The target was odorant binding protein 20 from Galerucini.

Target sequence: MFRELLIFVIFSTVSSNPLMEITDPKVKNLTETLHKVCVSKIGVQEASIEQGKKGIFDRDPKLMEYWTCVWTTSGLMDQKGNIDFELLHSLAPSKVADATTKLVGACHNKVAGEKVLTSLVLKMTQCIATTNSELFIIF

Starting nanobody, numbered sequentially along the chain: EVQLVESGGGLVQPGRSLTLSCAASGSISIFNVDGWYRQAPGKQRELVAAIILGVPIYADSVKGRFTISRDNAKNSIYLQMNSLRPEDTALYYCARKVVSPTNEYYWGQGTQVTVSS

Predicted complex (target, then binder):
Amino acid sequence: MFRELLIFVIFSTVSSNPLMEITDPKVKNLTETLHKVCVSKIGVQEASIEQGKKGIFDRDPKLMEYWTCVWTTSGLMDQKGNIDFELLHSLAPSKVADATTKLVGACHNKVAGEKVLTSLVLKMTQCIATTNSELFIIF
Amino acid sequence: EVQLVESGGGLVQPGRSLTLSCAASGSISIFNVDGWYRQAPGKQRELVAAIILGVPIYADSVKGRFTISRDNAKNSIYLQMNSLRPEDTALYYCARKVVSPTNEYYWGQGTQVTVSS
Repeated sequence: MFRELLIFVIFSTVSSNPLMEITDPKVKNLTETLHKVCVSKIGVQEASIEQGKKGIFDRDPKLMEYWTCVWTTSGLMDQKGNIDFELLHSLAPSKVADATTKLVGACHNKVAGEKVLTSLVLKMTQCIATTNSELFIIF
Repeated sequence: EVQLVESGGGLVQPGRSLTLSCAASGSISIFNVDGWYRQAPGKQRELVAAIILGVPIYADSVKGRFTISRDNAKNSIYLQMNSLRPEDTALYYCARKVVSPTNEYYWGQGTQVTVSS
């Protein structure tokens, strides 16, 4: 359930709930598929992903690798850390696509100097979480 | 290197259907992001549909009317367009994003779809 929301719920800027429910079945299916692929590839524990949803990023180095896997495997981020914002906007639920793209873009700009991809992803994720703490989620 | 060749465009009446085909060359990967984009005169190119890890994604304007599919054995990508409307008139491009190593798009030359009464 929460794994289906990994990318798109952390990009949400709307809701009194900490998590925004994704109603688009195709977005839900993509999130679930990314989760399965990246858990299998990285070997991250579900408990570590859950801790990341609470803003706890530093207990398991595999969590950064998991998020990096999700970003790169979806095609949203290349190996240099560049983001395909056109694709990002198209994947986000339409109600929050503009806000999500703006938030990700702002946080990505703040970390553009990072030379290690997992560090870039970690710092970008921290920026997203702290900028919109009501909607922070995880991966 | 990936080369993409679109076919199946044409002039059709509103409410009719067309199937676009895209023959791709080069390596096949489940991680390729394959899609259809369109550009109407005077407008920016926009995503119509894409397949990511086997999951189809659609622009809101085409949901329920268009279906994207991929045949990996033929290295081909298809767009079934039903209930066509005049606003669907555009040059349609097939695109493949090779996620590793470069995450770069490769583009076809486009096929024109014109929906007119």

All structures and effects on binding were computational predictions, not measurements.

## Trial 1: I52T

The I52T variant's predicted engagement with the target faded sharply. In the binder's CDR2, I52 had nestled against target L30, S74, L87 and L91; with threonine, no reliable complex emerged. A smaller, polar side chain probably served this leucine-rich patch poorly, and I52 stayed.

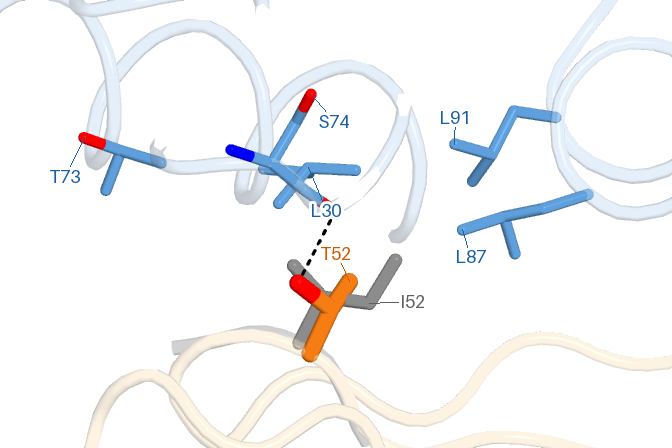
I52T near target L30, S74, L87 and L91, with the old side chain gray, the new one orange and target residues blue. Only one of the repeated predictions is pictured each time, with dashes for its possible hydrogen bonds; the description keeps to bonds found in a majority of the models.

## Trial 2: P56T

The expected effect of P56T on affinity was negligible. Proline and threonine both only grazed target K26, so this CDR2 position apparently did not require the proline ring. The starting design remained the running best.

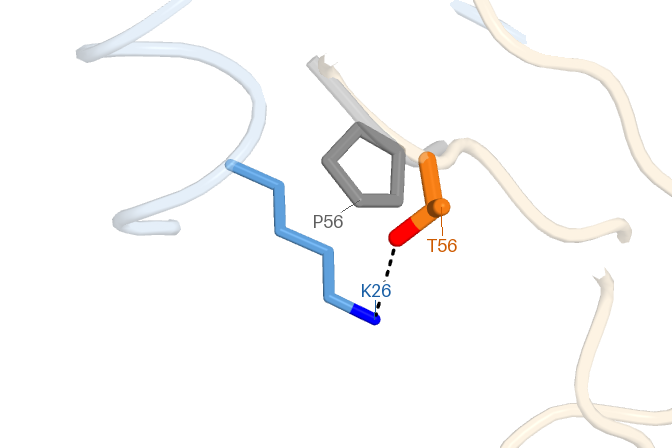
P56T beside target K26.

## Trial 3: P56V

For P56V, the computed effect on binding was unfavorable. Valine brushed target K26 much as proline had, while binder Y105, in CDR3, lost its hydrogen bond to target D84. That loss may have mattered, but local contacts did not explain why valine fared worse than the similarly shaped threonine. P56 was kept.

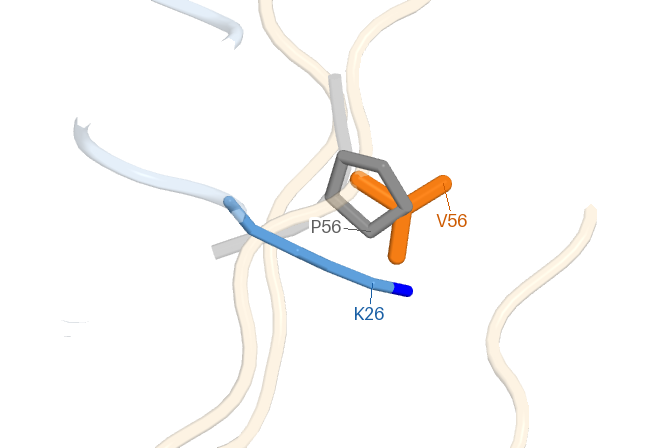
P56V beside target K26.

## Trial 4: I57D

I57D made the modelled pairing with the target far less favorable and was dropped. The CDR2 isoleucine had rested on target K26 and L91, whereas the aspartate variant could not be placed with confidence. Burying a carboxylate beside leucine probably cost more than the nearby lysine could repay.

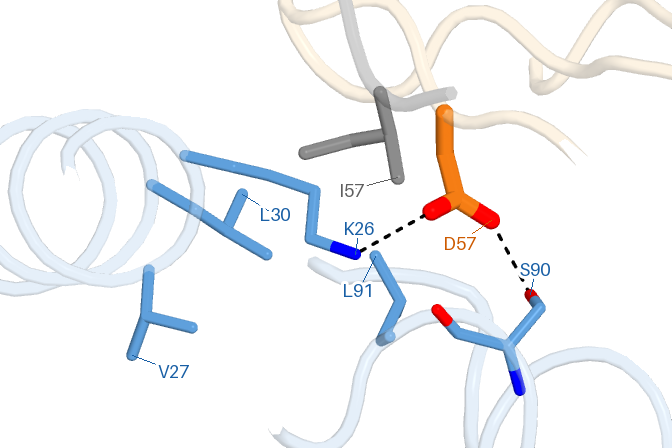
I57D among target K26, V27, L30, S90 and L91.

## Trial 5: G54D

According to the structural model, G54D left binding essentially unaffected. Neither residue made lasting contact with the target, which may explain why this part of CDR2 tolerated a charge. Elsewhere, binder V99 gained contact with target G75, and binder N103 lost its hydrogen bond to the target M77 backbone. The edit was not retained.

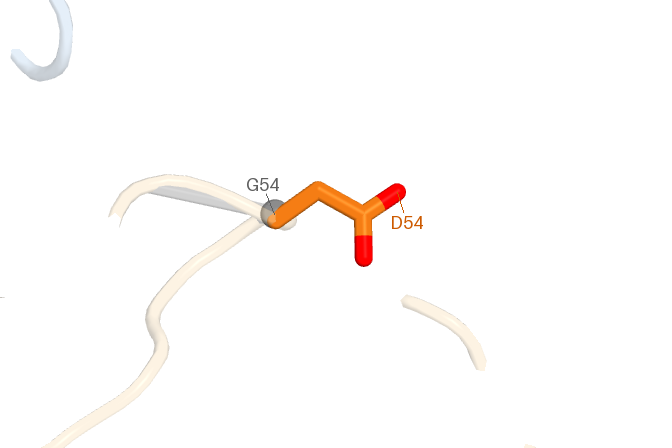
G54D, with no target residue close enough to draw.

## Trial 6: I57L

With I57L, the binder was predicted to bind more tightly, and this became the running best. Isoleucine had touched target K26 and L91; leucine kept K26 and reached V27 and L30 instead. Given the aspartate result, the site seemed to favor a hydrophobic side chain, with leucine's branching the better fit. Binder N103 again lost its bond to target M77, suggesting that bond was dispensable.

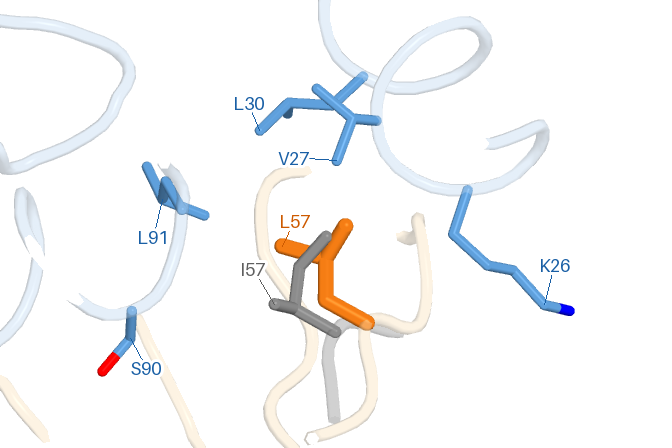
I57L among target K26, V27, L30, S90 and L91.

## Trial 7: N103G

The N103G variant's modelled engagement weakened. The CDR3 asparagine had hydrogen-bonded to the backbone of target G75 and leaned on D78, whereas glycine scarcely reached D78. Losing the side chain, and perhaps loosening the loop, was the likely cost. N103 stayed.

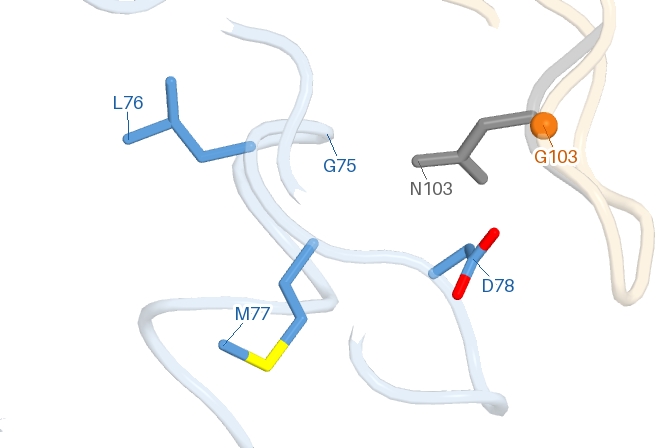
N103G beside target G75, L76, M77 and D78.

## Trial 8: Y58Q

Y58Q had no appreciable effect on predicted affinity. Both side chains merely skimmed target K26, so the aromatic ring seemed to contribute little at this end of CDR2. The running best still carried only I57L.

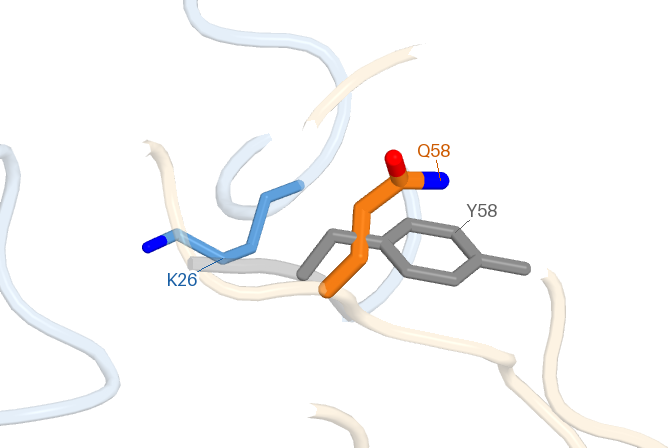
Y58Q beside target K26.

## Trial 9: P56W

P56W registered as unfavorable for computed binding and was set aside. Despite its bulk, tryptophan made only the glancing contact with target K26 that proline had, although binder V55 now pressed against that lysine. The contacts offered no clear reason for the decline.

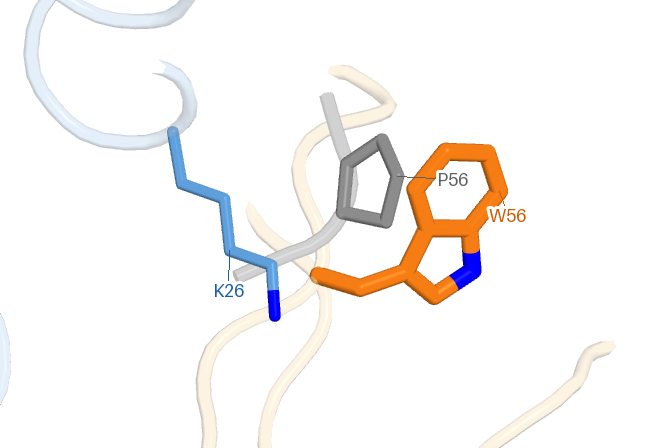
P56W beside target K26.

## Trial 10: K97R

K97R was a far poorer predicted match for the target, yielding no trustworthy bound arrangement. The CDR3 lysine had formed a salt bridge with target D84 and a hydrogen bond to the G75 backbone. Arginine preserved the charge, so its longer reach and broad guanidinium group probably failed to fit between those partners. K97 was retained.

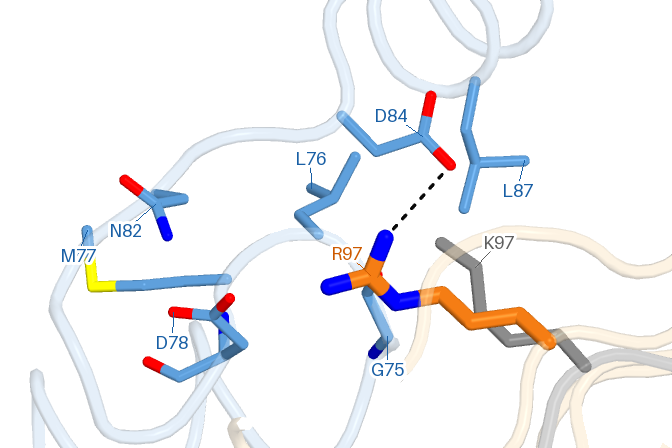
K97R near target G75, D78, N82, D84 and L87.

## Trial 11: V55R

In the model, V55R greatly decreased binding. The CDR2 valine had lain against N29 and L30 on a target helix, and with arginine the binder's placement became uncertain. A long, charged side chain was presumably hard to accommodate there, especially near target K26. V55 stayed.

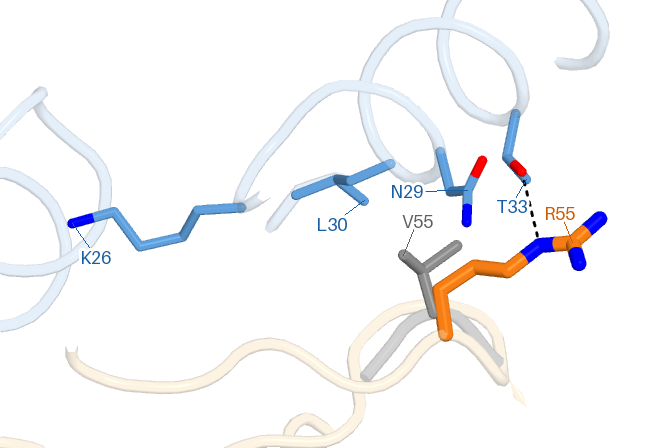
V55R near target K26, N29, L30 and T33.

## Trial 12: T102V

With T102V, the binder was expected to bind less tightly. The CDR3 threonine had lightly touched target D78, while valine settled against K80. Replacing a hydroxyl with a methyl may have been unwelcome among these charged loop residues, though no lost hydrogen bond accounted for it. The edit was discarded.

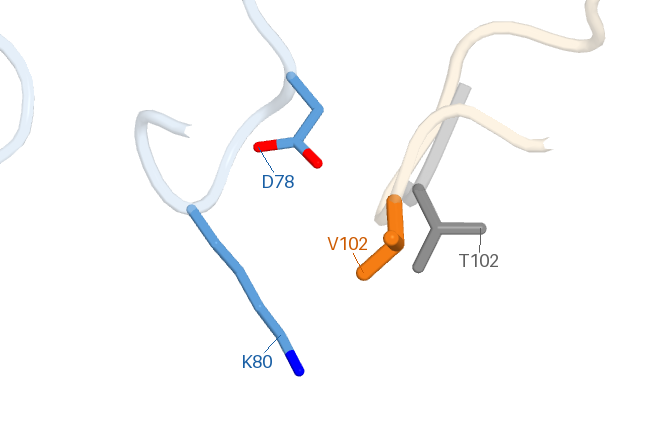
T102V near target D78 and K80.

## Trial 13: V33N

The V33N variant's predicted engagement held steady. In CDR1, valine had hardly met target S74, whereas asparagine hydrogen-bonded to its backbone. Binder F31 meanwhile lost contact with target T73, so gain and loss may have cancelled. The running best was unchanged.

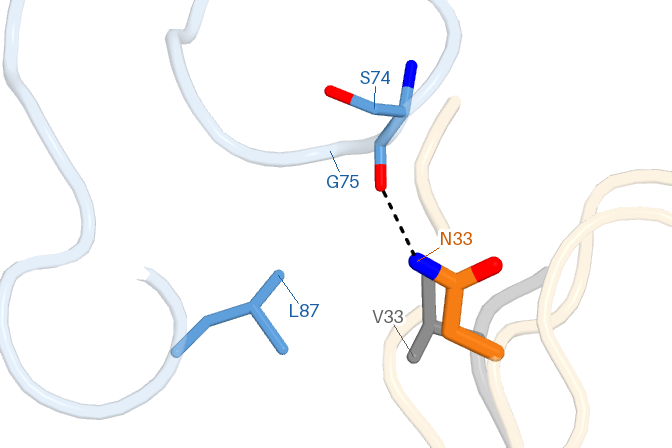
V33N near target S74, G75 and L87.

## Trial 14: P101E

The computed effect of P101E on affinity was beneficial, and it joined I57L in the running best. Glutamate preserved proline's backbone-to-backbone hydrogen bond with target Q79 and added packing against that residue. Binder K97 also gained contact with target G75, and binder T102 with target K80. CDR3 seemed to sit more snugly, perhaps helped by a negative charge near K80.

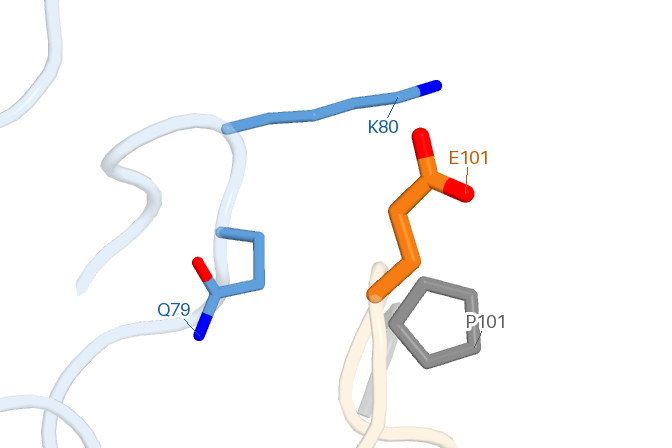
P101E beside target Q79 and K80.

## Trial 15: L53M

L53M came out as favorable for predicted binding and was carried forward. The CDR2 leucine had contacted target T33, L34 and T73, yet methionine kept only T73. Its flexible, unbranched chain may have eased the fit against these helical residues, but the contacts alone did not explain the gain.

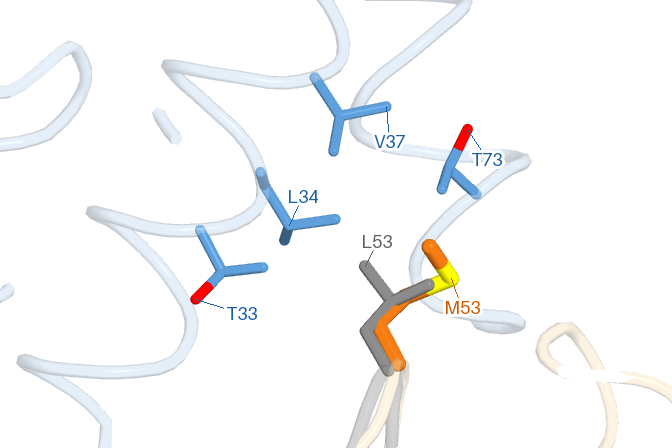
L53M among target T33, L34, V37 and T73.

## Trial 16: E101S

E101S made the modelled interaction much less favorable. In the running best, glutamate held the backbone hydrogen bond to target Q79 and lay against K80; serine only brushed Q79. Packing also disappeared between binder K97 and target D84, and between binder T102 and target K80. Since proline had also supported the backbone bond, serine probably unsettled the loop beyond simply removing a charge. E101 stayed.

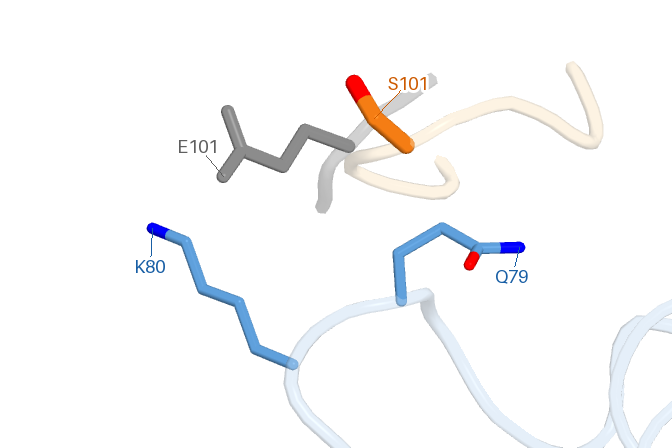
E101S beside target Q79 and K80.

## Trial 17: K97N

According to the model, K97N severely reduced binding, leaving no dependable complex. Lysine had bonded to the target G75 backbone while packing against D84 and pairing with its charge. Short, neutral asparagine presumably could not span those partners. Together with K97R, this suggested that the site needed lysine's shape as well as its charge, and K97 remained.

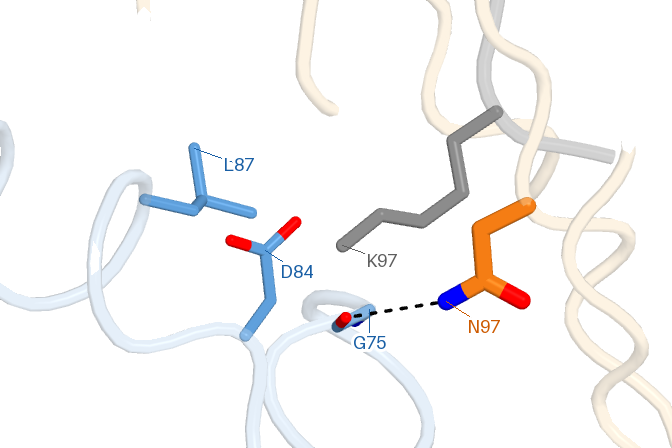
K97N near target G75, D84 and L87.

## Trial 18: T102S

With T102S, the binder was predicted to hold the target less tightly, so T102 was kept. Threonine had rested on target K80, whereas serine only grazed D78. Binder E101 also lost target K80, binder V55 lost target T33, and binder L57 traded target V27 for L91. Alongside T102V, tried on an earlier background, this hinted that threonine's methyl and hydroxyl both mattered.

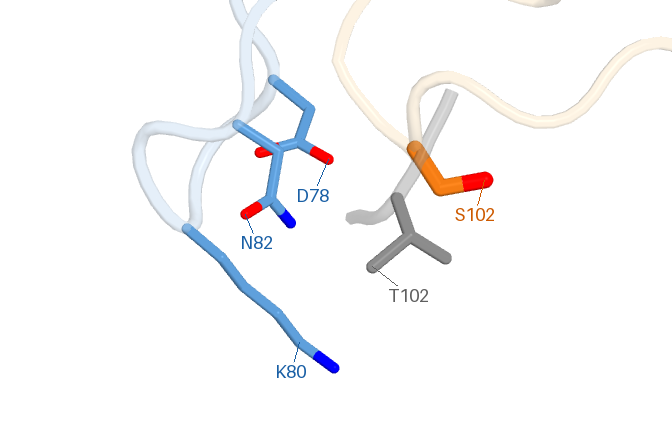
T102S near target D78, K80 and N82.

## The overall best

The best design combined L53M, I57L and P101E. Its predicted binding was far better than that of the start, and its interface was modelled with confidence.

Final sequence: EVQLVESGGGLVQPGRSLTLSCAASGSISIFNVDGWYRQAPGKQRELVAAIIMGVPLYADSVKGRFTISRDNAKNSIYLQMNSLRPEDTALYYCARKVVSETNEYYWGQGTQVTVSS

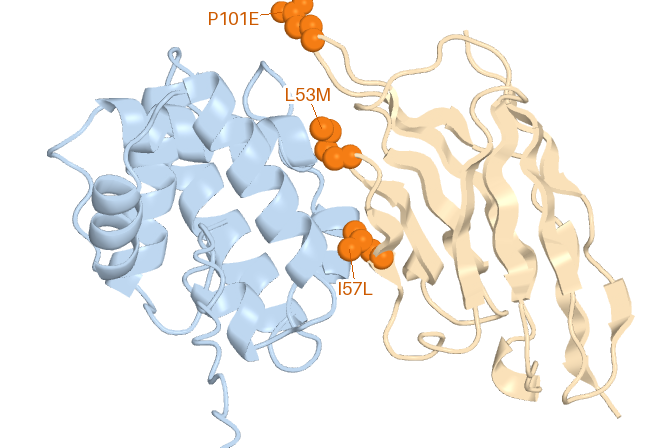
The final complex, with the target pale blue, the binder pale orange and the L53M, I57L and P101E side chains as orange spheres.

## What this target wants

The predictions favored hydrophobic CDR2 side chains against the target's helices: isoleucine at 52 for the patch of target L30, L87 and L91, methionine at 53 against target T73, compact valine at 55, and leucine at 57 against target V27 and L30.

In CDR3, they favored a precise polar fit to the target's loop. Lysine at 97 linked target G75 and D84, glutamate at 101 and threonine at 102 engaged the Q79–K80 stretch, and asparagine at 103 met D78. Binder F31, R45, L47, D60 and Y105 also made contacts in the final model, but were never varied.

The edits most disfavored were a small polar residue at binder position 52, arginine at 55, aspartate at 57, either replacement of K97, and serine at 101. Valine or tryptophan at 56, valine or serine at 102, and glycine at 103 carried smaller predicted costs. Positions 33, 54 and 58 each tolerated the one edit tried, without benefit.